# Tuning a minibinder against a Synechococcus DUF4332 protein

The target is a DUF4332 domain-containing protein from Synechococcus sp. RSCCF101.

Target sequence: MPRLPPTYRHEQEVLEAAGIRSWSRLAALADRDLDRLSAAGLATAARLRRLRGQARMMAETGLPHEVAALLLHAGIPDAASLAAARPQDLVTQVGRLRRRLFRGAGGTPDLQQARSWIAAAHSGRIRSQSRPPN

Starting binder: MRRRRNRTPRGRRRLVRRLIRLAEKYVGREAAEYARELFENPRFDDDLVAEAVLEAVIKAYGGVDDEIEEGLEMFDDMFN

Predicted complex (target, then binder):
């Protein structure tokens, strides 16, 4: 698992100590696992749930973590929300975030990019409904 | 289980003021204005906004100096 942003440094410490070193392992954690990881109070269940949501977004869509975090900050917390989003709303929401807070880094997504993200969410939903590979 | 001592309205105001100041200093005036808009918008959770602001600040500076570290500590006290 790549280094998390510094705002998750306590969560990263707890996950590493528990041997959870990949986004796919984090995505697979049940609520009871998150409760256990947060029992000592260093990490919170709410923040671990947020990271798990990003991990599940990545697993369902194939999008990189940077995009999953960006979408979360733009108000799109999961693949179902992404699948239901309108391309124009994504362009507006992500564009404001990138232009105003990140000084334009990454550029404003165009409609093609927004449609690509939404399509990734639809493809992930189809894959999760089919027989899992062995 | 630990309780969060800085979750009071006063603690929130101090964190928000610090983060808006960091955004202005390290990113720019427009970023500070946008951070203020986000913290005032009830659709966004405070910890998500604070996280995004700190990420923008750290990216703009290219690291973590003493002021940014104080912001991270205040973030931890408020949300961890």
């Amino acid at each position: 698992m790549p280094r998390l942003p510094p705002t998750y440094r306590h969560e990263q410490e707890v996950l590493e100590a528990a041997g959870i070193r990949s986004w796919s392992r984090l995505a697979a954690l049940a609520d009871r696992d998150l409760d256990r990881l947060s029992a000592a109070g260093l990490a919170t269940a709410a923040r671990l749930r947020r990271l798990r949501g990003q991990a599940r977004m990545m697993a369902e869509t194939g999008l990189p973590h940077e995009v999953a975090a960006l979408l979360l900050h733009a108000g799109i917390p999961d693949a179902a929300s992404l699948a239901a989003a309108r391309p124009q709303d994504l362009v507006t929401q992500v564009g404001r975030l990138r232009r105003r807070l990140f000084r334009g880094a990454g550029g404003t997504p165009d409609l093609q990019q927004a449609r690509s993200w939404i399509a990734a969410a639809h493809s992930g939903r189809i894959r999760s409904q089919s027989r899992p590979p062995n | 289980m630990r309780r969060r001592r800085n979750r009071t309205p006063r603690g929130r105001r101090r964190l928000v003021r610090r983060l808006i100041r960091l955004a202005e200093k390290y990113v720019g005036r427009e970023a500070a204005e946008y951070a203020r808009e986000l913290f005032e918008n009830p659709r966004f959770d405070d910890d998500l906004v604070a996280e995004a602001v700190l990420e923008a600040v750290i990216k703009a500076y290219g690291g973590v100096d003493d002021e940014i570290e104080e912001g991270l500590e205040m973030f931890d006290d408020m949300f961890n």

All structures and binding changes here are computational predictions, not experimental observations.

## Helix 3 and the helices beside it

Step 1. L48E+A52R+N80Q is predicted to render the binder far less potent than the starting design, our initial baseline. No reliable complex emerges. In the baseline, binder L48 rests against target R50 and L72, A52 against target H73, and N80 against target H10. Putting charges at two closely fitting helix 3 positions is a plausible cause, though the mutations can't be separated.

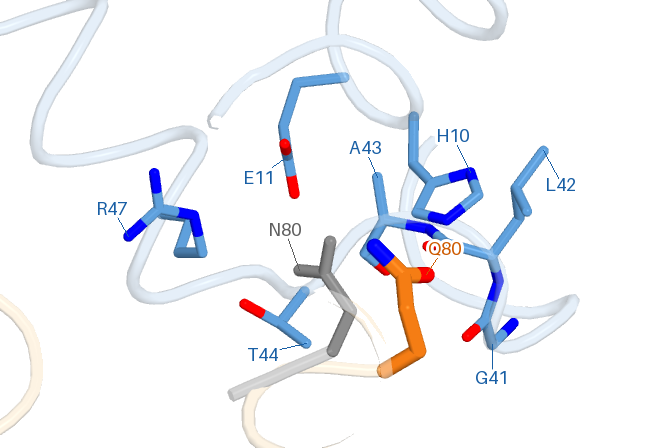
N80Q laid onto the baseline pose near target H10, T44 and R47, with the old side chain gray, the new one orange and target residues blue. Here and below, any dashes link polar atoms that lie close in one sampled model; only those that persist from model to model count as bonds in the text.

Step 2. D47G+L54F behaves in the model much like the baseline and is not kept. Binder G47 gives up the aspartate's salt bridges to target R47 and R50, while F54 meets target T7 as the leucine did. New links from binder V27 to target R103 and binder E33 to target R100 may offset the loss.

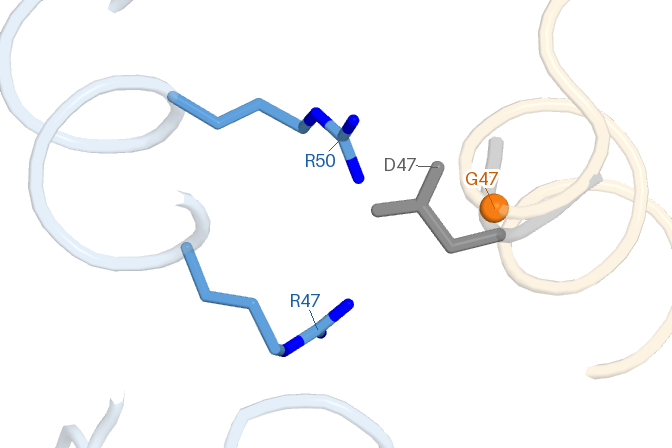
D47G beside target R47 and R50.

Step 3. Y26T+A56K+D76R is classed as strongly affinity-reducing in the prediction, with no dependable placement of the binder. Binder Y26 only grazed target R103, but A56 sat against target L101 and F102, an awkward spot for a long, charged lysine. D76R also turns a salt bridge with target R9 into a likely repulsion.

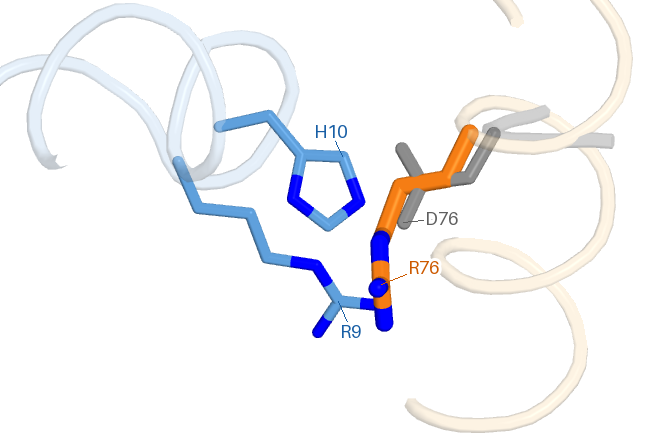
D76R laid onto the baseline pose beside target R9 and H10.

Step 4. E51R+L54F+E69F is predicted to strongly disfavor binding, again without a trustworthy complex. Binder E51 had hydrogen bonded to target Y8 and paired with target R47, while binder E69 paired with target R9. Since L54F was tolerated in step 2, suspicion falls on replacing these acids, particularly with an arginine that faces other arginines.

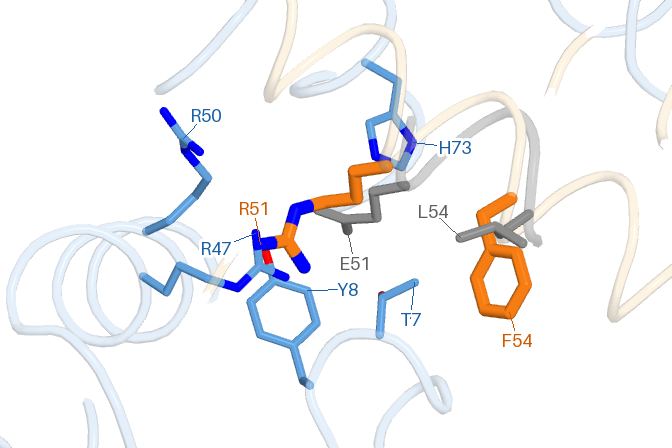
E51R+L54F laid onto the baseline pose near target T7, Y8, R47, R50 and H73.

## Positions 55 and 48 on helix 3

Step 5. E55Q is favorable for predicted binding and becomes the baseline. The glutamate lay against target P5 and F102 with no salt bridge. Glutamine keeps P5 and trades F102 for a hydrogen bond to target T7, while binder E51 switches its pairing from target R47 to R50. A neutral amide probably suits this partly nonpolar spot because it can hydrogen bond without burying a charge.

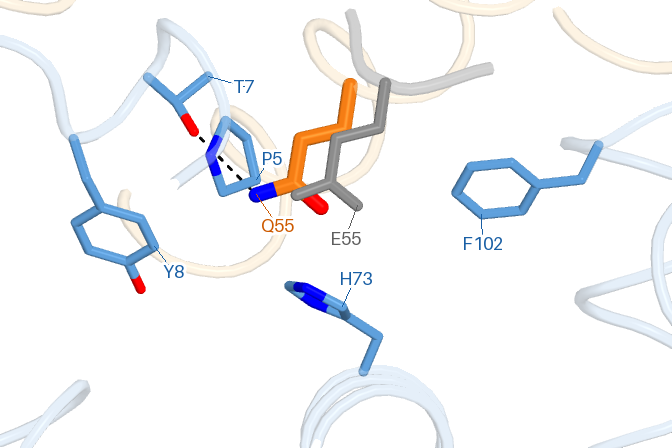
E55Q among target P5, T7, Y8, H73 and F102.

Step 6. L48E alone renders the binder far less potent in the prediction. Leucine nestled against target R50, L72 and H73, whereas glutamate only brushes R50 and H73. Despite the nearby arginine, no salt bridge forms, so this position appears to need nonpolar bulk. This mutation could account for much of step 1.

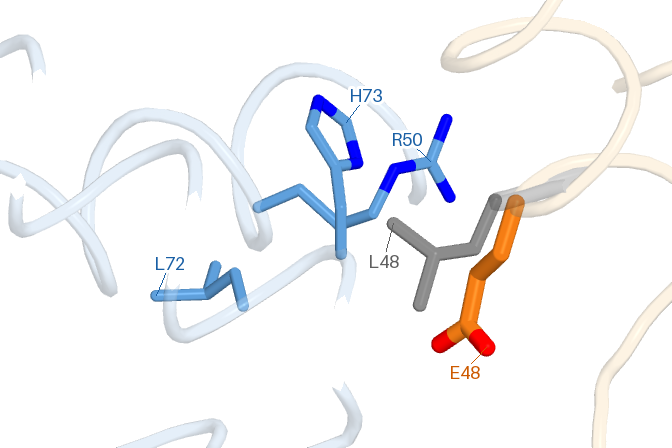
L48E beside target R50, L72 and H73.

Step 7. D47E+Q55E+K59E behaves as a weaker binder in the model. Binder E47 retains the salt bridges to target R47 and R50, and position 59 stays at the fringe of target F102 and A105. Returning to E55 removes the hydrogen bond to target T7. That reverses step 5 and is the likeliest explanation, although the other mutations may contribute.

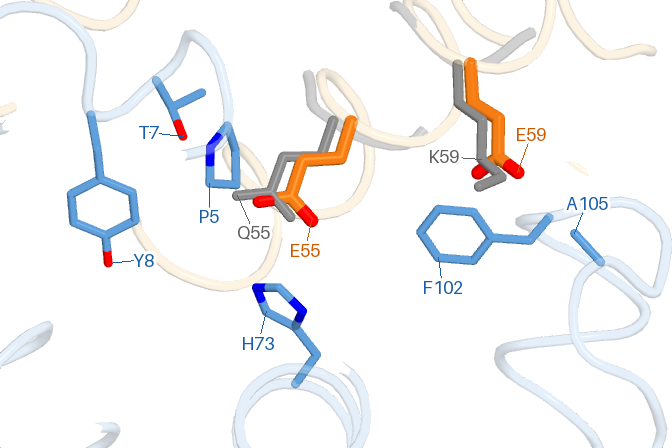
Q55E+K59E near target P5, T7, F102 and A105.

## Helix 4 and the target's N-terminal segment

Step 8. L72W+E73W+N80V is classed as affinity-reducing by the prediction. Binder W72 covers the same target residues as leucine did (P6, T7 and R9), W73 reaches target L42, and V80 makes only glancing contact. Meanwhile binder E69 loses its salt bridge to target R9, and binder F75 and D76 lose their packing against target T7 and H10. The added bulk may unsettle helix 4.

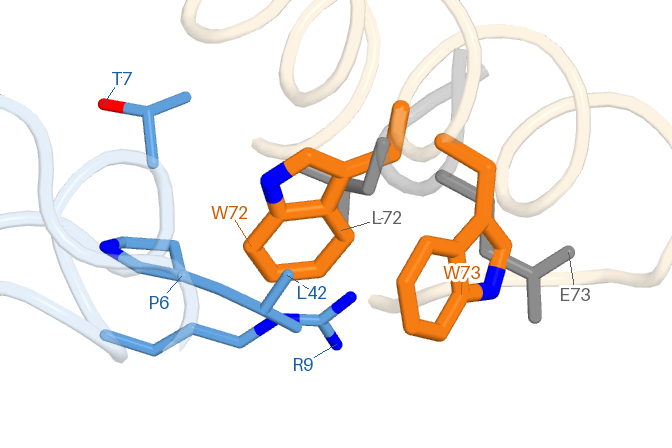
L72W+E73W against target P6, T7, R9 and L42.

Step 9. D47E+D76H is predicted to favor binding and becomes the baseline. Binder E47 preserves the aspartate's contacts with target R47 and R50. Binder H76 gives up a salt bridge to target R9 and a hydrogen bond to H10, but its ring lies against T7, R9 and H10 and hydrogen bonds to the T7 backbone. That closer fit may outweigh the lost charge pair, though neither mutation is tested alone.

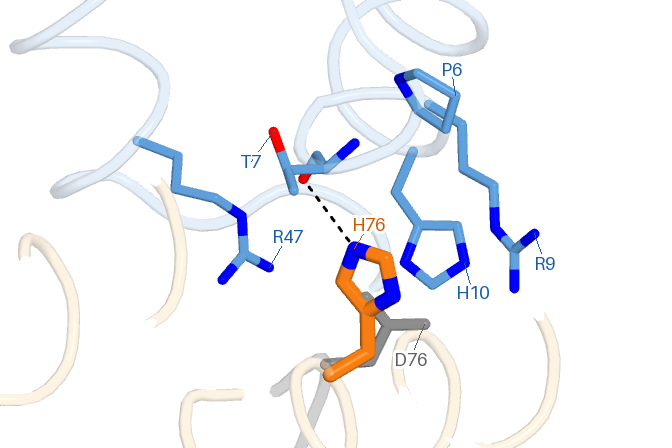
D76H among target P6, T7, R9, H10 and R47.

## Around target H73 and the neighboring arginines

Step 10. V27I+E37N+A52R is very unfavorable for predicted binding, and the complex cannot be placed with confidence. Binder V27 had contacted target R103, and E37 had paired with target R100, a salt bridge asparagine cannot make. A52R recurs from step 1, suggesting that arginine is too large beside target H73, but both times it comes with other mutations.

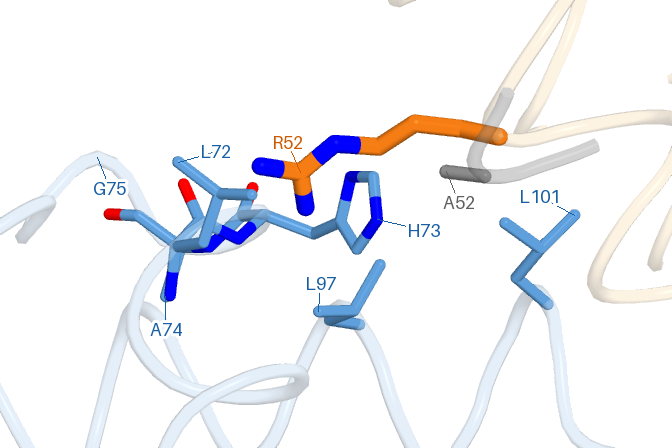
A52R laid onto the baseline pose near target L72, H73, L97 and L101.

Step 11. F44R+L48I+G71A is predicted to render the binder more potent and becomes the baseline. Binder F44 had no lasting target contact, whereas R44 hydrogen bonds to the backbone of target H73. Binder I48 stays nonpolar and fits against target R50, L72 and H73. Binder A71 makes no steady contact but might stabilize helix 4, as alanine favors helices more than glycine does. The credit belongs to the set.

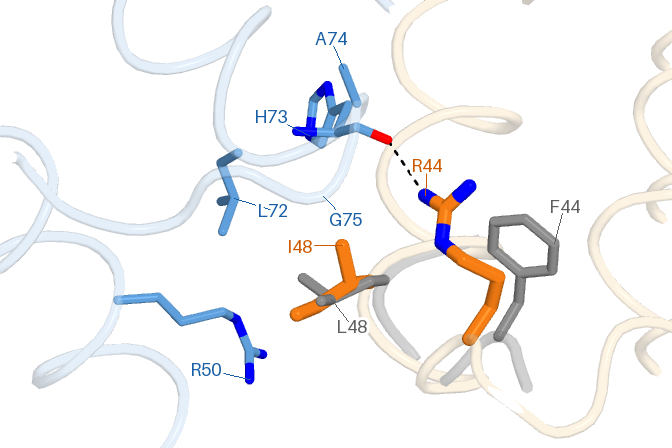
L48I+F44R beside target R50, L72, H73 and A74.

Step 12. E47R behaves as a badly compromised binder in the model, with no credible bound arrangement. The glutamate paired with target R47 and R50, so the reversal puts a positive charge between two others. Glycine was tolerated here in step 2, which suggests that repulsion or crowding costs more than simply losing the salt bridges.

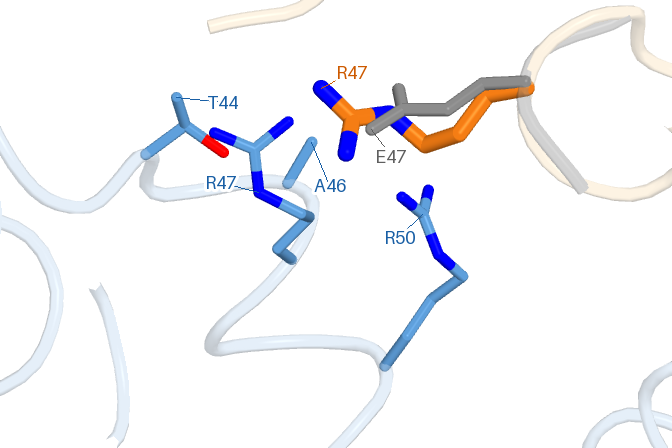
E47R laid onto the baseline pose near target T44, A46, R47 and R50.

Step 13. R44K+F75L+N80F is classed as strongly affinity-reducing in the prediction. Binder K44 fails to keep arginine's hydrogen bond to the target H73 backbone. Binder L75 gives up phenylalanine's contact with target T7, and binder H76 loses its hydrogen bond there too. A backbone hydrogen bond from L75 to target R47 and contact between F80 and target G41 apparently don't compensate. Even conservative swaps can shed specific contacts.

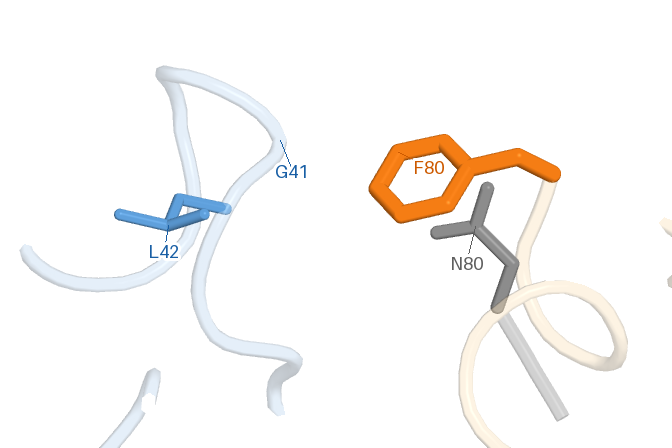
N80F near target G41 and L42, with the old binder laid onto the new pose.

## Position 51 and helix 2

Step 14. A31I+E51G is predicted to strongly disfavor binding. Binder G51 loses the hydrogen bonds to target Y8 and H73, the salt bridge to target R50, and most of the packing. Binder I31 touches target R100 but lacks alanine's backbone hydrogen bond to it and its contact with target L101. Binder E37 also lets go of R100. Either an emptied site or a crowded helix 2 could be responsible.

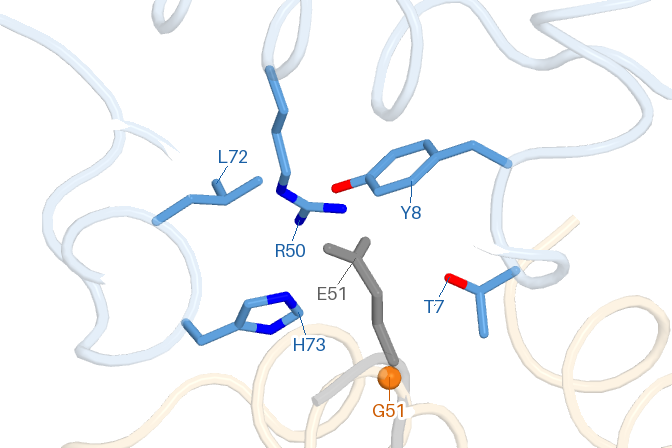
E51G near target T7, Y8, R50, L72 and H73.

Step 15. E51M is about neutral for predicted binding, so the baseline keeps E51. Methionine forfeits the glutamate's hydrogen bonds and salt bridge but lies against target T7, Y8 and H73, and binder Q55 gains a hydrogen bond to H73. Filling this space with a long, flexible side chain seems able to substitute for the polar interactions.

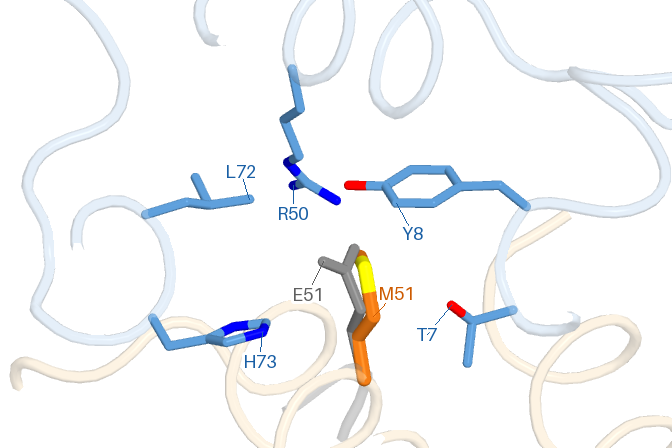
E51M among target T7, Y8, R50, L72 and H73.

Step 16. E30D+E51V renders the binder far less potent in the model, and it docks differently. Binder D30 now meets target Q129 and R131 instead of R100, while V51 meets target A119. These contacts belong to another pose and say little about the original site. Both replacements are shorter and may simply fail to reach their former partners.

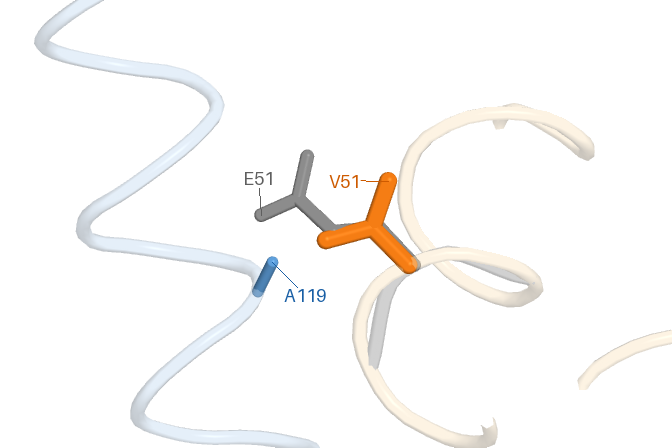
E51V near target A119, with the old binder laid onto the new pose.

## The alanines of helix 3

Step 17. E30W+A56V behaves as a much weaker binder in the prediction. Binder W30 still touches target R100 but cannot form a salt bridge, and binder E37 loses its own to R100. Binder V56 keeps target L101 but loses F102. Together with step 3, this hints that position 56 has little spare room, though the losses at R100 could matter as much.

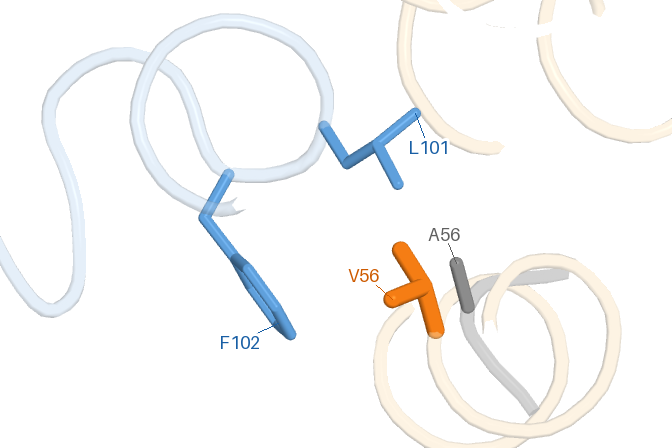
A56V beside target L101 and F102.

Step 18. A52H+V64L is classed as affinity-reducing in the model and is not kept. Binder H52 adds a hydrogen bond to target H73, and L64 touches target P6 as valine did. Binder I48, however, loses contact with H73. The larger ring may crowd that site, but the contacts don't clearly explain the decline.

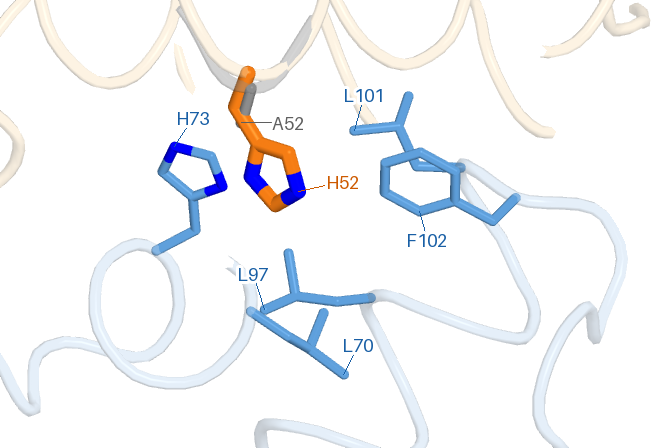
A52H among target L70, H73, L97, L101 and F102.

## What the target asks of a binder

The best design is the step 11 baseline, carrying F44R+D47E+L48I+E55Q+G71A+D76H. It is predicted to bind far better than the starting design, with a confidently modelled interface.

Final binder: MRRRRNRTPRGRRRLVRRLIRLAEKYVGREAAEYARELFENPRRDDEIVAEAVLQAVIKAYGGVDDEIEEALEMFHDMFN

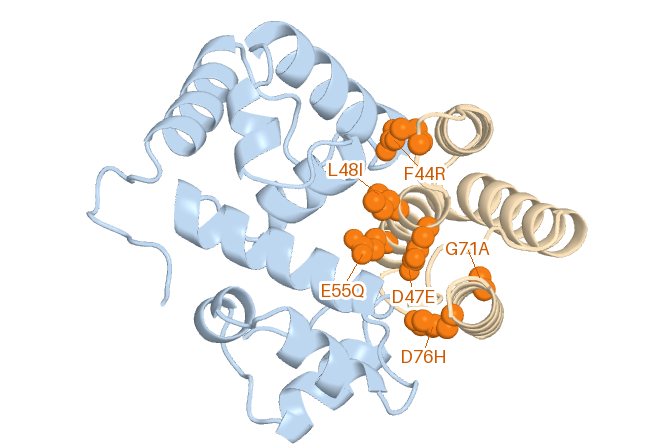
The final complex, with the target pale blue, the binder pale orange and side chains that differ from the start as orange spheres.

On helix 3, the predictions favor an acid at binder position 47 facing target R47 and R50, a nonpolar side chain at 48, and a long glutamate or methionine at 51. Glutamine is preferred to glutamate at 55, beside target T7. Alanine looks safest at 52 and 56, against target H73, L101 and F102, although larger residues appear only in combinations.

Around that core, the favored design has binder R44 reaching the target H73 backbone, and binder L72, F75 and H76 covering target T7, with binder E69 paired to target R9. On helix 2, binder E30 and E37 hold target R100, while A31 and the never-mutated Y34 lie against target L101.

The predictions argue most directly against arginine at binder position 47 and glutamate at 48. More tentatively, they disfavor other positive charges facing target arginines, short side chains at 51, and extra bulk where the fit is already close.